Designing a minibinder for a halobacterial AsnC family regulator

The target is an AsnC family transcriptional regulator from Halobacteria.

Target sequence: MVCSIDDIDKRVIYHLMKDARNVSAPTIADETDVSDGTIRNRIQRLEDEDIIRGYHAHIDYEQIDGMLICLFVCSASVLESKTHILRALDVPGVVNVRDLMPGRENFHVEAVGTNTNELMRIATALSKLGLEIEHGRMIQQEFFRPYQPFGPEEEVSP

Starting binder sequence: MEKKDREVSILFFDKEGKLKLSKSLTVPNISERDFKRVTNKAQFKFFMNNYKKLGENIDADGDTLKITVDEGPEELAKEAEDILQEAYDEELKR

Co-folded model of the target and the binder:
Amino acid sequence: MVCSIDDIDKRVIYHLMKDARNVSAPTIADETDVSDGTIRNRIQRLEDEDIIRGYHAHIDYEQIDGMLICLFVCSASVLESKTHILRALDVPGVVNVRDLMPGRENFHVEAVGTNTNELMRIATALSKLGLEIEHGRMIQQEFFRPYQPFGPEEEVSP
Amino acid sequence: MEKKDREVSILFFDKEGKLKLSKSLTVPNISERDFKRVTNKAQFKFFMNNYKKLGENIDADGDTLKITVDEGPEELAKEAEDILQEAYDEELKR
């Protein structure tokens, strides 16, 4: 089913990406010259249609008693990758999975542990699922920015 | 935060569980917080370099790395020492 996204929907998405916790329908409504009710209906529709699939906090794990976050770059077989992808999310400590276009290094797993032994347990669990881990690196920092072309014109760059 | 010399241990066992090699490495003049960062970084890198060959025969317990291996414990110990030195050198640049 084709989902039609207009300029109001784009601005809603932009502001939710920017700060979902503190943005309000009146704020978006003022910017877009529509009613608060229109904005609330658009947010609800975007959620109902799974365009907005959820909301998550961005966590600095190092500040939580030196917790570690790492990226496992894996290769997964296309024929069985979907089942193994879903099972990777069930490994305790895994917080994100990206399934990339077919090829080597096509399956990325972000994992959090309290120490190296926990990250090693996670790596072993992923390997037992049939994933070939090519690389593992600790993540030093992560930064996020909303998709600027959906934002106000003064924040849009060429 | 108190800086002092801190120790990392590496223990090598054979398949029967007999200790074959024990190495203690000193990380000089380091706070507990920085020491944990250096040791976690080094232990993880050593694991990632060797997990395909050694797998579950590598275990980390705080300051101690325990390895079960039939051949080449001295070569692995040298690798672990080099990795720890690299992690420490990087920490000094922070």

All structures and binding outcomes here are computational predictions, and none has been measured.

What happens when the starting binder takes p.Phe47Met and p.Tyr51Lys in its first helix? Predicted affinity is lower, so the starting sequence remains the working design. Position 47 keeps its contact with target Met120 but loses Ala123, while Lys51 gives up the tyrosine's packing and backbone hydrogen bond with target Ile133 and turns to Met120. The binder's Glu56 also loses its salt bridge to target Lys128. Either mutation could be responsible.

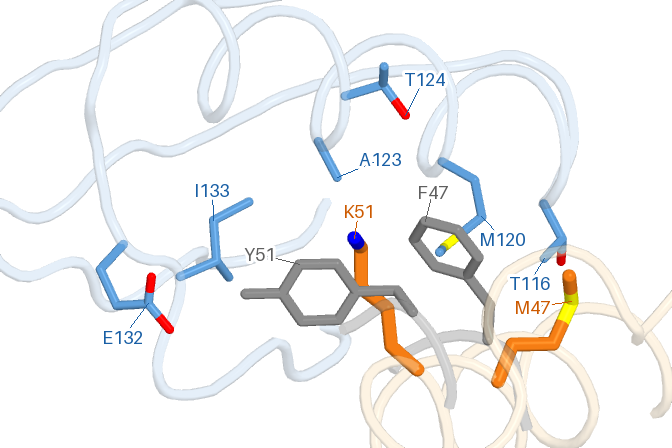
Mutations p.Phe47Met and p.Tyr51Lys near target Met120, Ala123 and Ile133, with old side chains in gray, new ones in orange and target residues in blue. Each close-up shows one of several predicted models, with close polar atoms joined by dashes; the description keeps to bonds found in a majority of the models.

Does p.Glu7Ile, in the binder's first strand, make a difference? Predicted affinity is about the same, and the mutation is left out. Neither side chain has a lasting contact with the target, and small shifts elsewhere bring no net benefit.

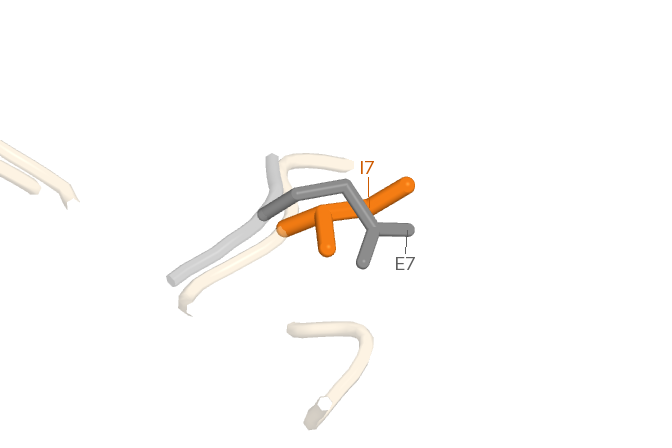
Mutation p.Glu7Ile, with no target residue close enough to draw.

How does the binder respond to p.Gln43Val in the first helix and p.Ile58Val in the third strand? The pair is predicted to be tolerated, without earning a place in the working design. Val43 still touches target Thr116 and Val58 still touches target Met120, so shorter side chains appear sufficient for both contacts.

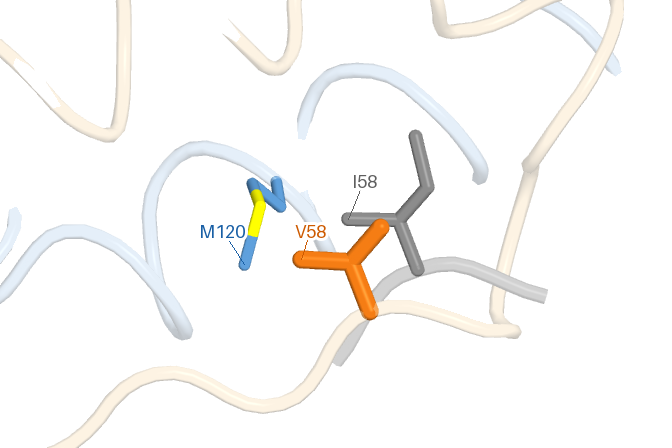
Mutation p.Ile58Val beside target Met120.

What follows from p.Ile10Leu in the first strand with p.Asn40Gln in the first helix? The modelled interface holds steady, and neither is kept. Position 10 makes no steady target contact. The longer Gln40 loses part of the asparagine's hydrogen bonding to target Thr116, but retains the bond from its own backbone and the contact with target Leu68, which may be enough.

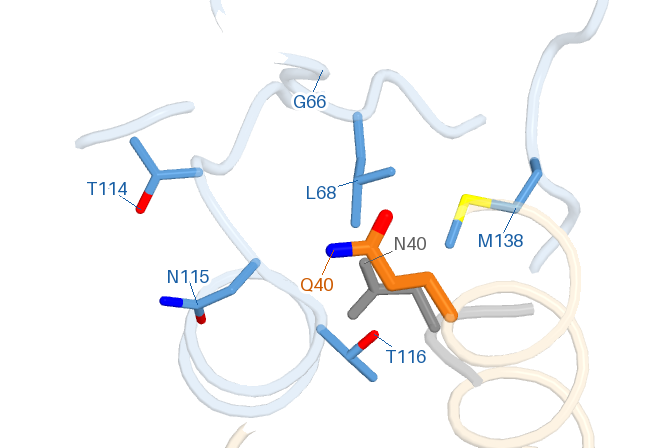
Mutation p.Asn40Gln near target Leu68, Asn115 and Thr116.

What about two tryptophans in the first helix, p.Asn40Trp and p.Phe44Trp? This variant is expected to be a far weaker binder and is discarded. The binder's Phe44 sits in a largely hydrophobic pocket formed by target Cys70, Phe72, Thr116, Leu119 and Gly136 to Met138. Trp44 loses Thr116 and the Gly136 to Met138 stretch, while Trp40 spreads onto Leu119 and Met138 and sheds backbone hydrogen bonds with Thr116. The two large rings may be crowding the same space.

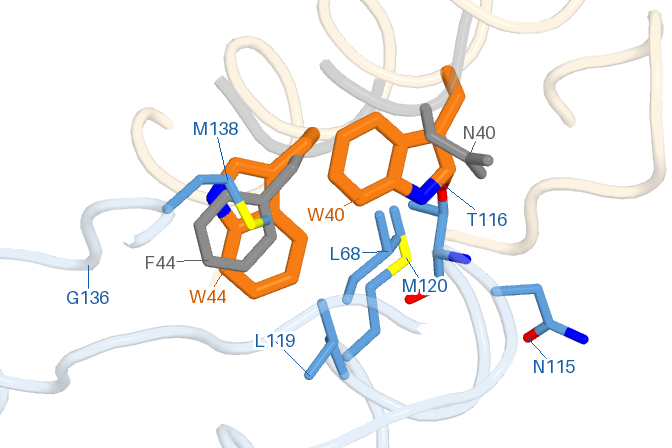
Mutations p.Asn40Trp and p.Phe44Trp among target Leu68, Thr116, Leu119 and Met138.

What does removing a charge from the first helix with p.Arg37Gln do? Predicted affinity hardly moves, so Arg37 stays. Glutamine trades the salt bridge with target Glu62 for a simple contact there and a hydrogen bond to the backbone of target Gly66. The salt bridge seems replaceable.

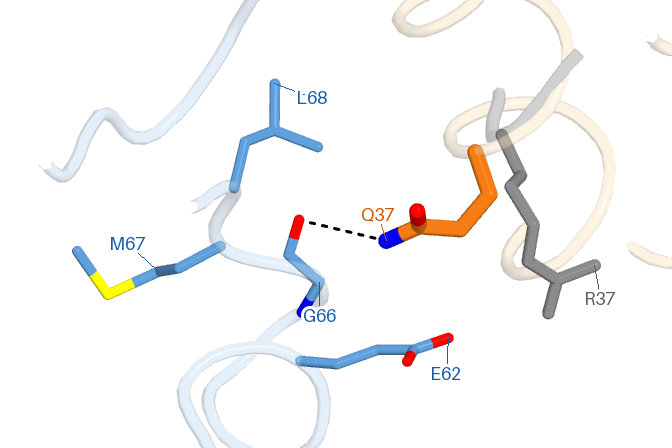
Mutation p.Arg37Gln near target Glu62 and Gly66.

How do p.Met48Leu in the first helix and p.Ala60Ile in the third strand fare? They are predicted to be severely damaging and are dropped. Previously, Met48 lay against target Gly136 and Ala60 against target Asn117. Branched side chains might fit these spots poorly, but the variant cannot be placed reliably on the target, so contacts offer no explanation.

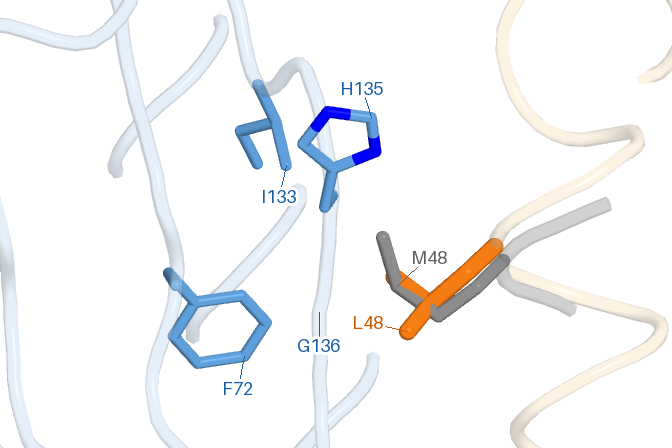
Mutation p.Met48Leu near target Phe72, Ile133 and Gly136.

What is the effect of trimming a ring from the first helix with p.Phe47Ala? The modelled interface improves, and this becomes the working design. Ala47 loses target Ala123 but still touches Met120, which now also meets the binder's Phe44, Met48 and Tyr51. Removing the ring probably lets these neighbors close around the target's methionine.

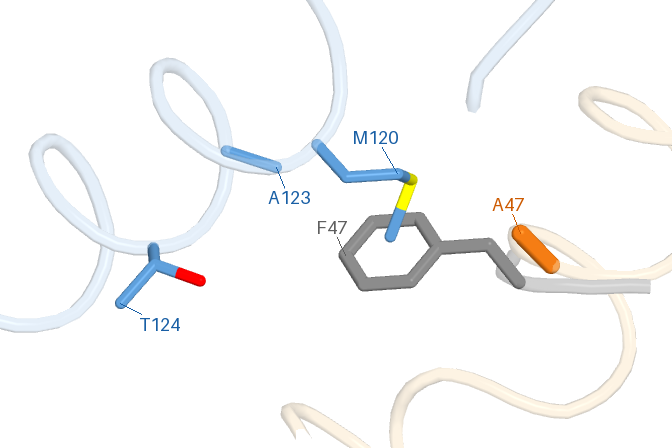
Mutation p.Phe47Ala facing target Met120, Ala123 and Thr124.

Where do p.Lys41Val in the first helix and p.Asp59Lys in the third strand lead? Predicted affinity is higher, and both are carried forward. Lys41 only grazed target Met138 and Gln140, whereas Val41 rests against Met138, a natural hydrophobic pairing. Lys59 gives up the aspartate's hydrogen bond to target Asn117, though its positive charge might suit this acidic protein. Their contributions cannot be separated.

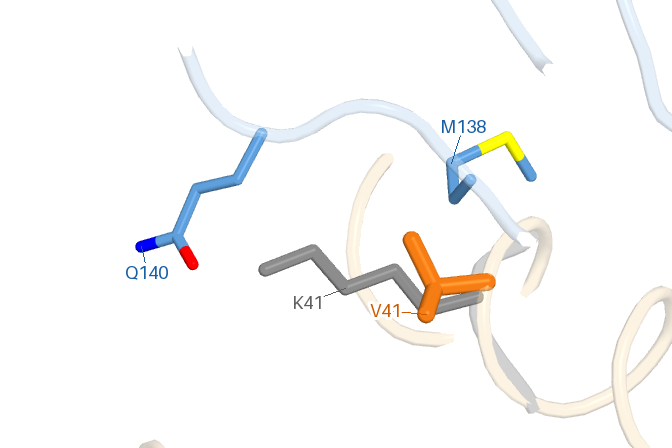
Mutation p.Lys41Val beside target Met138 and Gln140.

Do p.Met1Gly at the binder's N-terminus and p.Ile67Val in its fourth strand matter? They are expected to neither help nor hurt, and the working design stays as it is. Neither position holds a contact with the target before or after.

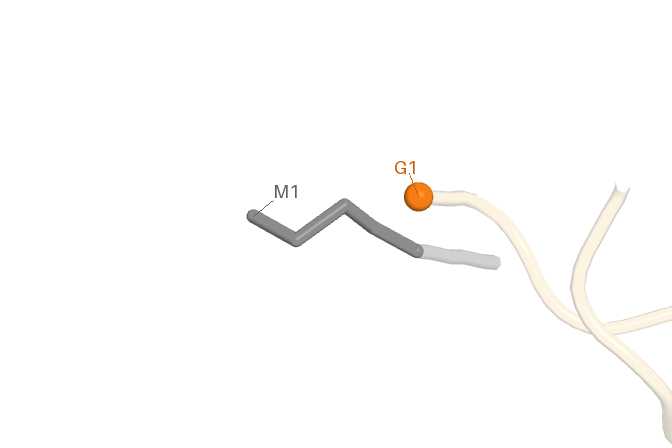
Mutation p.Met1Gly, with no target residue within drawing range.

What if the binder's position 47 grows again, through p.Ala47Met? This is expected to hurt, so alanine is retained. Methionine still touches target Met120, but the binder's Asn40 loses its contact with target Asn115 and its backbone hydrogen bonds with Thr116. The extra bulk may shift how the helix sits.

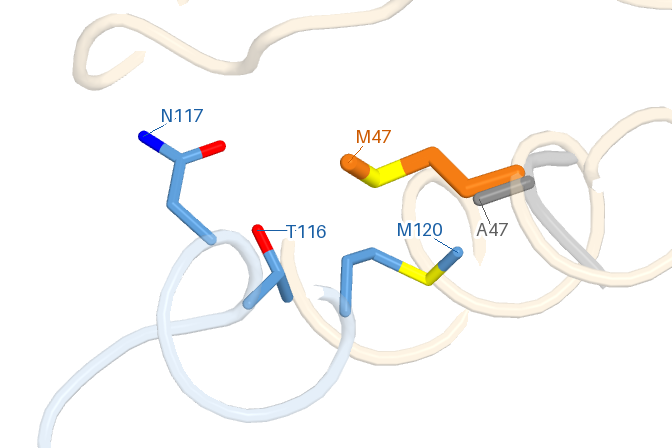
Mutation p.Ala47Met near target Thr116, Asn117 and Met120.

What comes of combining p.Arg37His with p.Ala60Leu? The modelled interface deteriorates sharply, and both are rejected. His37 loses the salt bridge with target Glu62, and Leu60 meets target Met120 where alanine met Thr116. The binder's Asn40 also loses target Leu68, Asn115 and a hydrogen bond to Thr116. Since glutamine at 37 was tolerated without the salt bridge, bulk at 60 is the likelier cause, though it was never tested alone.

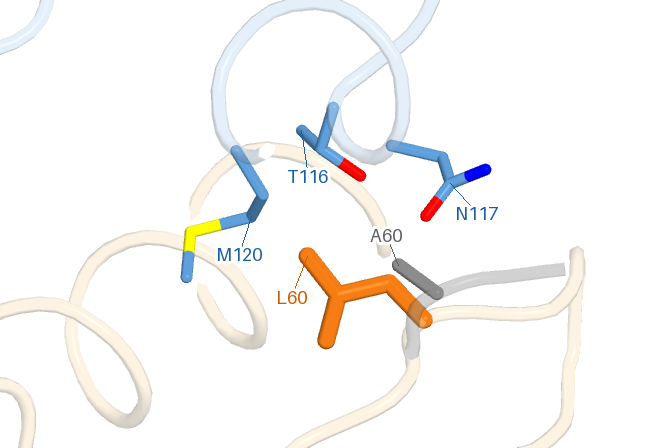
Mutation p.Ala60Leu near target Thr116, Asn117 and Met120.

How does the binder take to p.Arg6Tyr in the first strand and p.Leu54Tyr in the first helix? It is expected to be a stronger binder, and both join the working design. Neither position touches the target steadily, before or after. Elsewhere, the binder's Arg37 and Lys52 gain packing against target Glu62 and Glu134 respectively, and its Arg94 forms a salt bridge with Glu62. The effect seems indirect, and the contacts do not reveal how it arises.

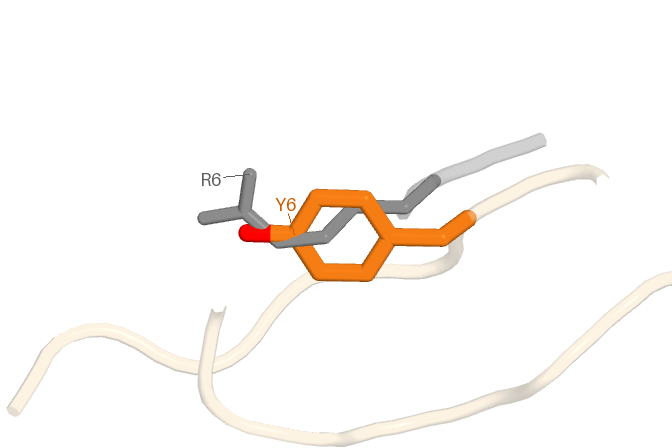
Mutation p.Arg6Tyr, with no target residue near enough to show.

What do p.Gln43Met and p.Ala47Ile bring to the first helix? Predicted affinity is lower, so neither is adopted. Met43 only brushes target Thr116, while Ile47 keeps the contact with Met120. The binder's Lys52 and Glu56 lose packing against target Glu134 and Thr124 respectively. This fits a preference for a small residue at 47, although Met43 may contribute.

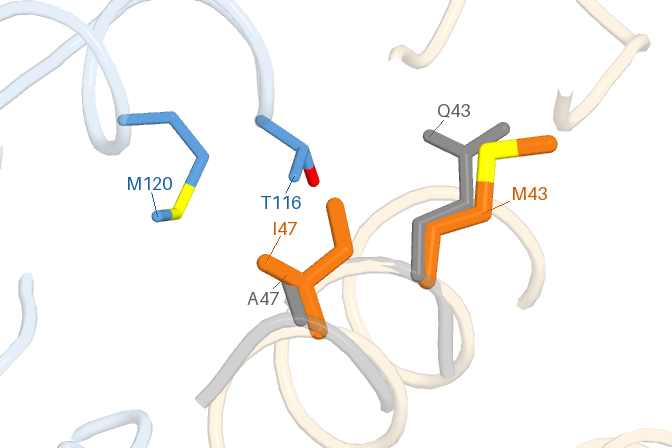
Mutations p.Gln43Met and p.Ala47Ile beside target Thr116 and Met120.

What results from p.Arg37Lys together with p.Phe44Arg? The pair is predicted to be highly damaging and is set aside. No trustworthy bound arrangement emerges, so the new contacts are unknown. Lysine preserves the charge that paired with target Glu62, which casts suspicion on Arg44, a charged group replacing the ring in the hydrophobic pocket.

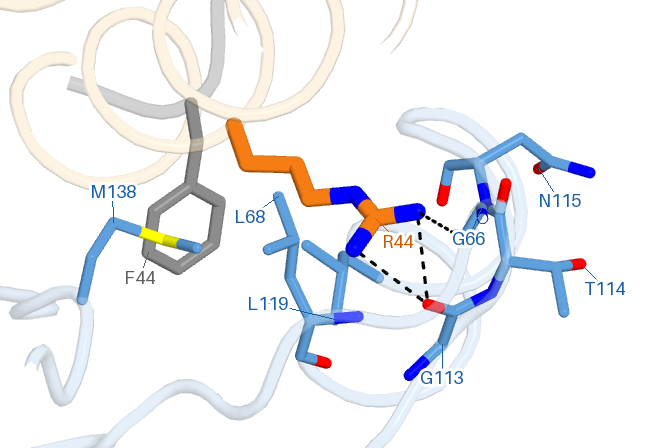
Mutation p.Phe44Arg near target Leu68, Leu119 and Met138.

And what of p.Phe44Met on its own? The variant is expected to be a weaker binder, and Phe44 stays. Methionine keeps target Thr116, Leu119, Met120 and Met138 but no longer reaches Cys70, Phe72, Gly136 or Arg137, and the binder's Val41 loses Met138. The pocket appears to need the ring's shape as well as its hydrophobicity.

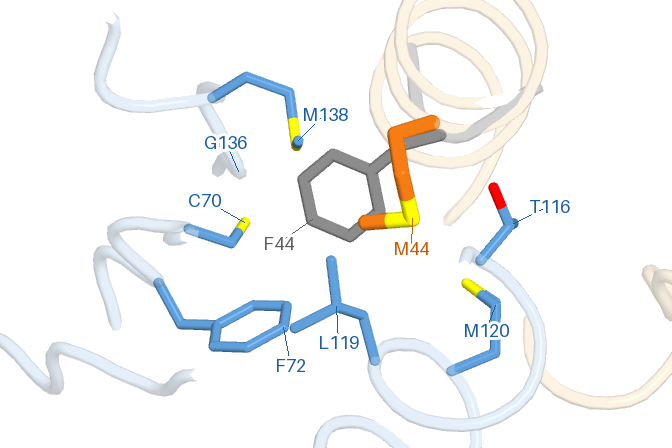
Mutation p.Phe44Met among target Cys70, Phe72, Leu119 and Met138.

How do p.Arg33Lys and p.Met48Ala affect the first helix? Predicted affinity is much lower, and the working design is unchanged. Position 33 loses only a marginal contact with target Glu62. Ala48 keeps target Gly136 but falls short of Phe72 and Met120, and the binder's Tyr51 loses its hydrogen bond to target Ser127. The missing methionine is the more plausible cause, although the pairing leaves this unproven.

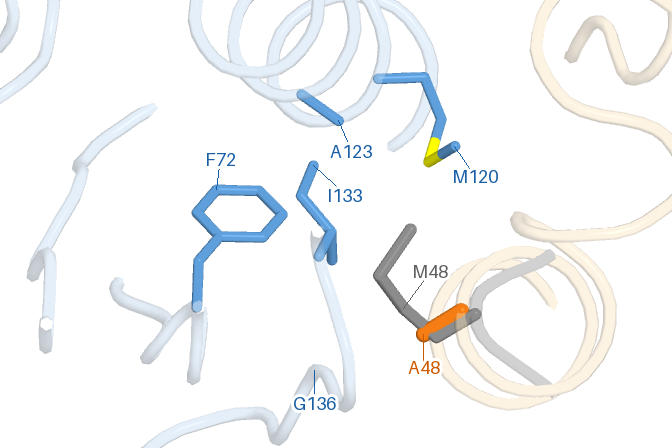
Mutation p.Met48Ala near target Phe72, Met120 and Gly136.

The best design overall carries p.Arg6Tyr, p.Lys41Val, p.Phe47Ala, p.Leu54Tyr and p.Asp59Lys. It is expected to be a far stronger binder than the starting sequence, and its interface is modelled with confidence.

Final binder sequence: MEKKDYEVSILFFDKEGKLKLSKSLTVPNISERDFKRVTNVAQFKFAMNNYKKYGENIKADGDTLKITVDEGPEELAKEAEDILQEAYDEELKR

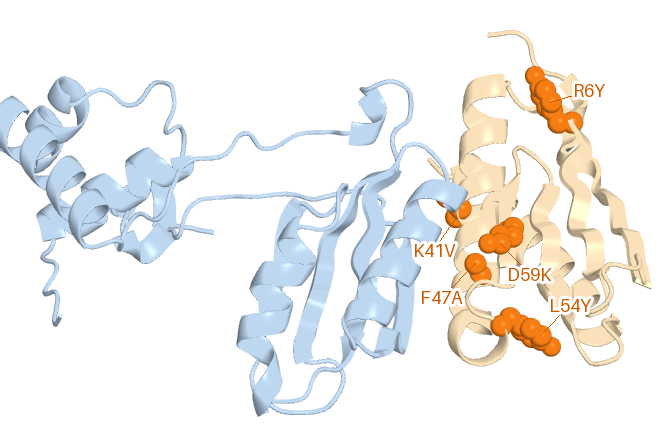
The final complex, with the target in pale blue, the binder in pale orange and side chains that differ from the start as orange spheres.

For this target, the predictions favor a binder helix that places Phe44 in the pocket lined by target Cys70, Phe72, Leu119 and Met138, with a small Ala47 leaving room around target Met120. Beside them, a long, flexible Met48 reaches target Phe72, Met120 and Gly136, and Tyr51 combines packing with hydrogen bonds to target Ala123 and Ser127. The binder's Asn40, or a similar amide, suits target Thr116, hydrophobic Val41 suits target Met138, and a small Ala60 fits by target Thr116 and Asn117. At the rim, the binder's Arg37, Arg94 and Lys52 pair with target glutamates, though the charge at 37 appears dispensable.

The predictions argue against replacing the binder's Phe44 or enlarging Ala47. On the less certain evidence of paired mutations, they also disfavor tryptophan at 40, leucine or alanine at 48, lysine at 51 and bulky side chains at 60.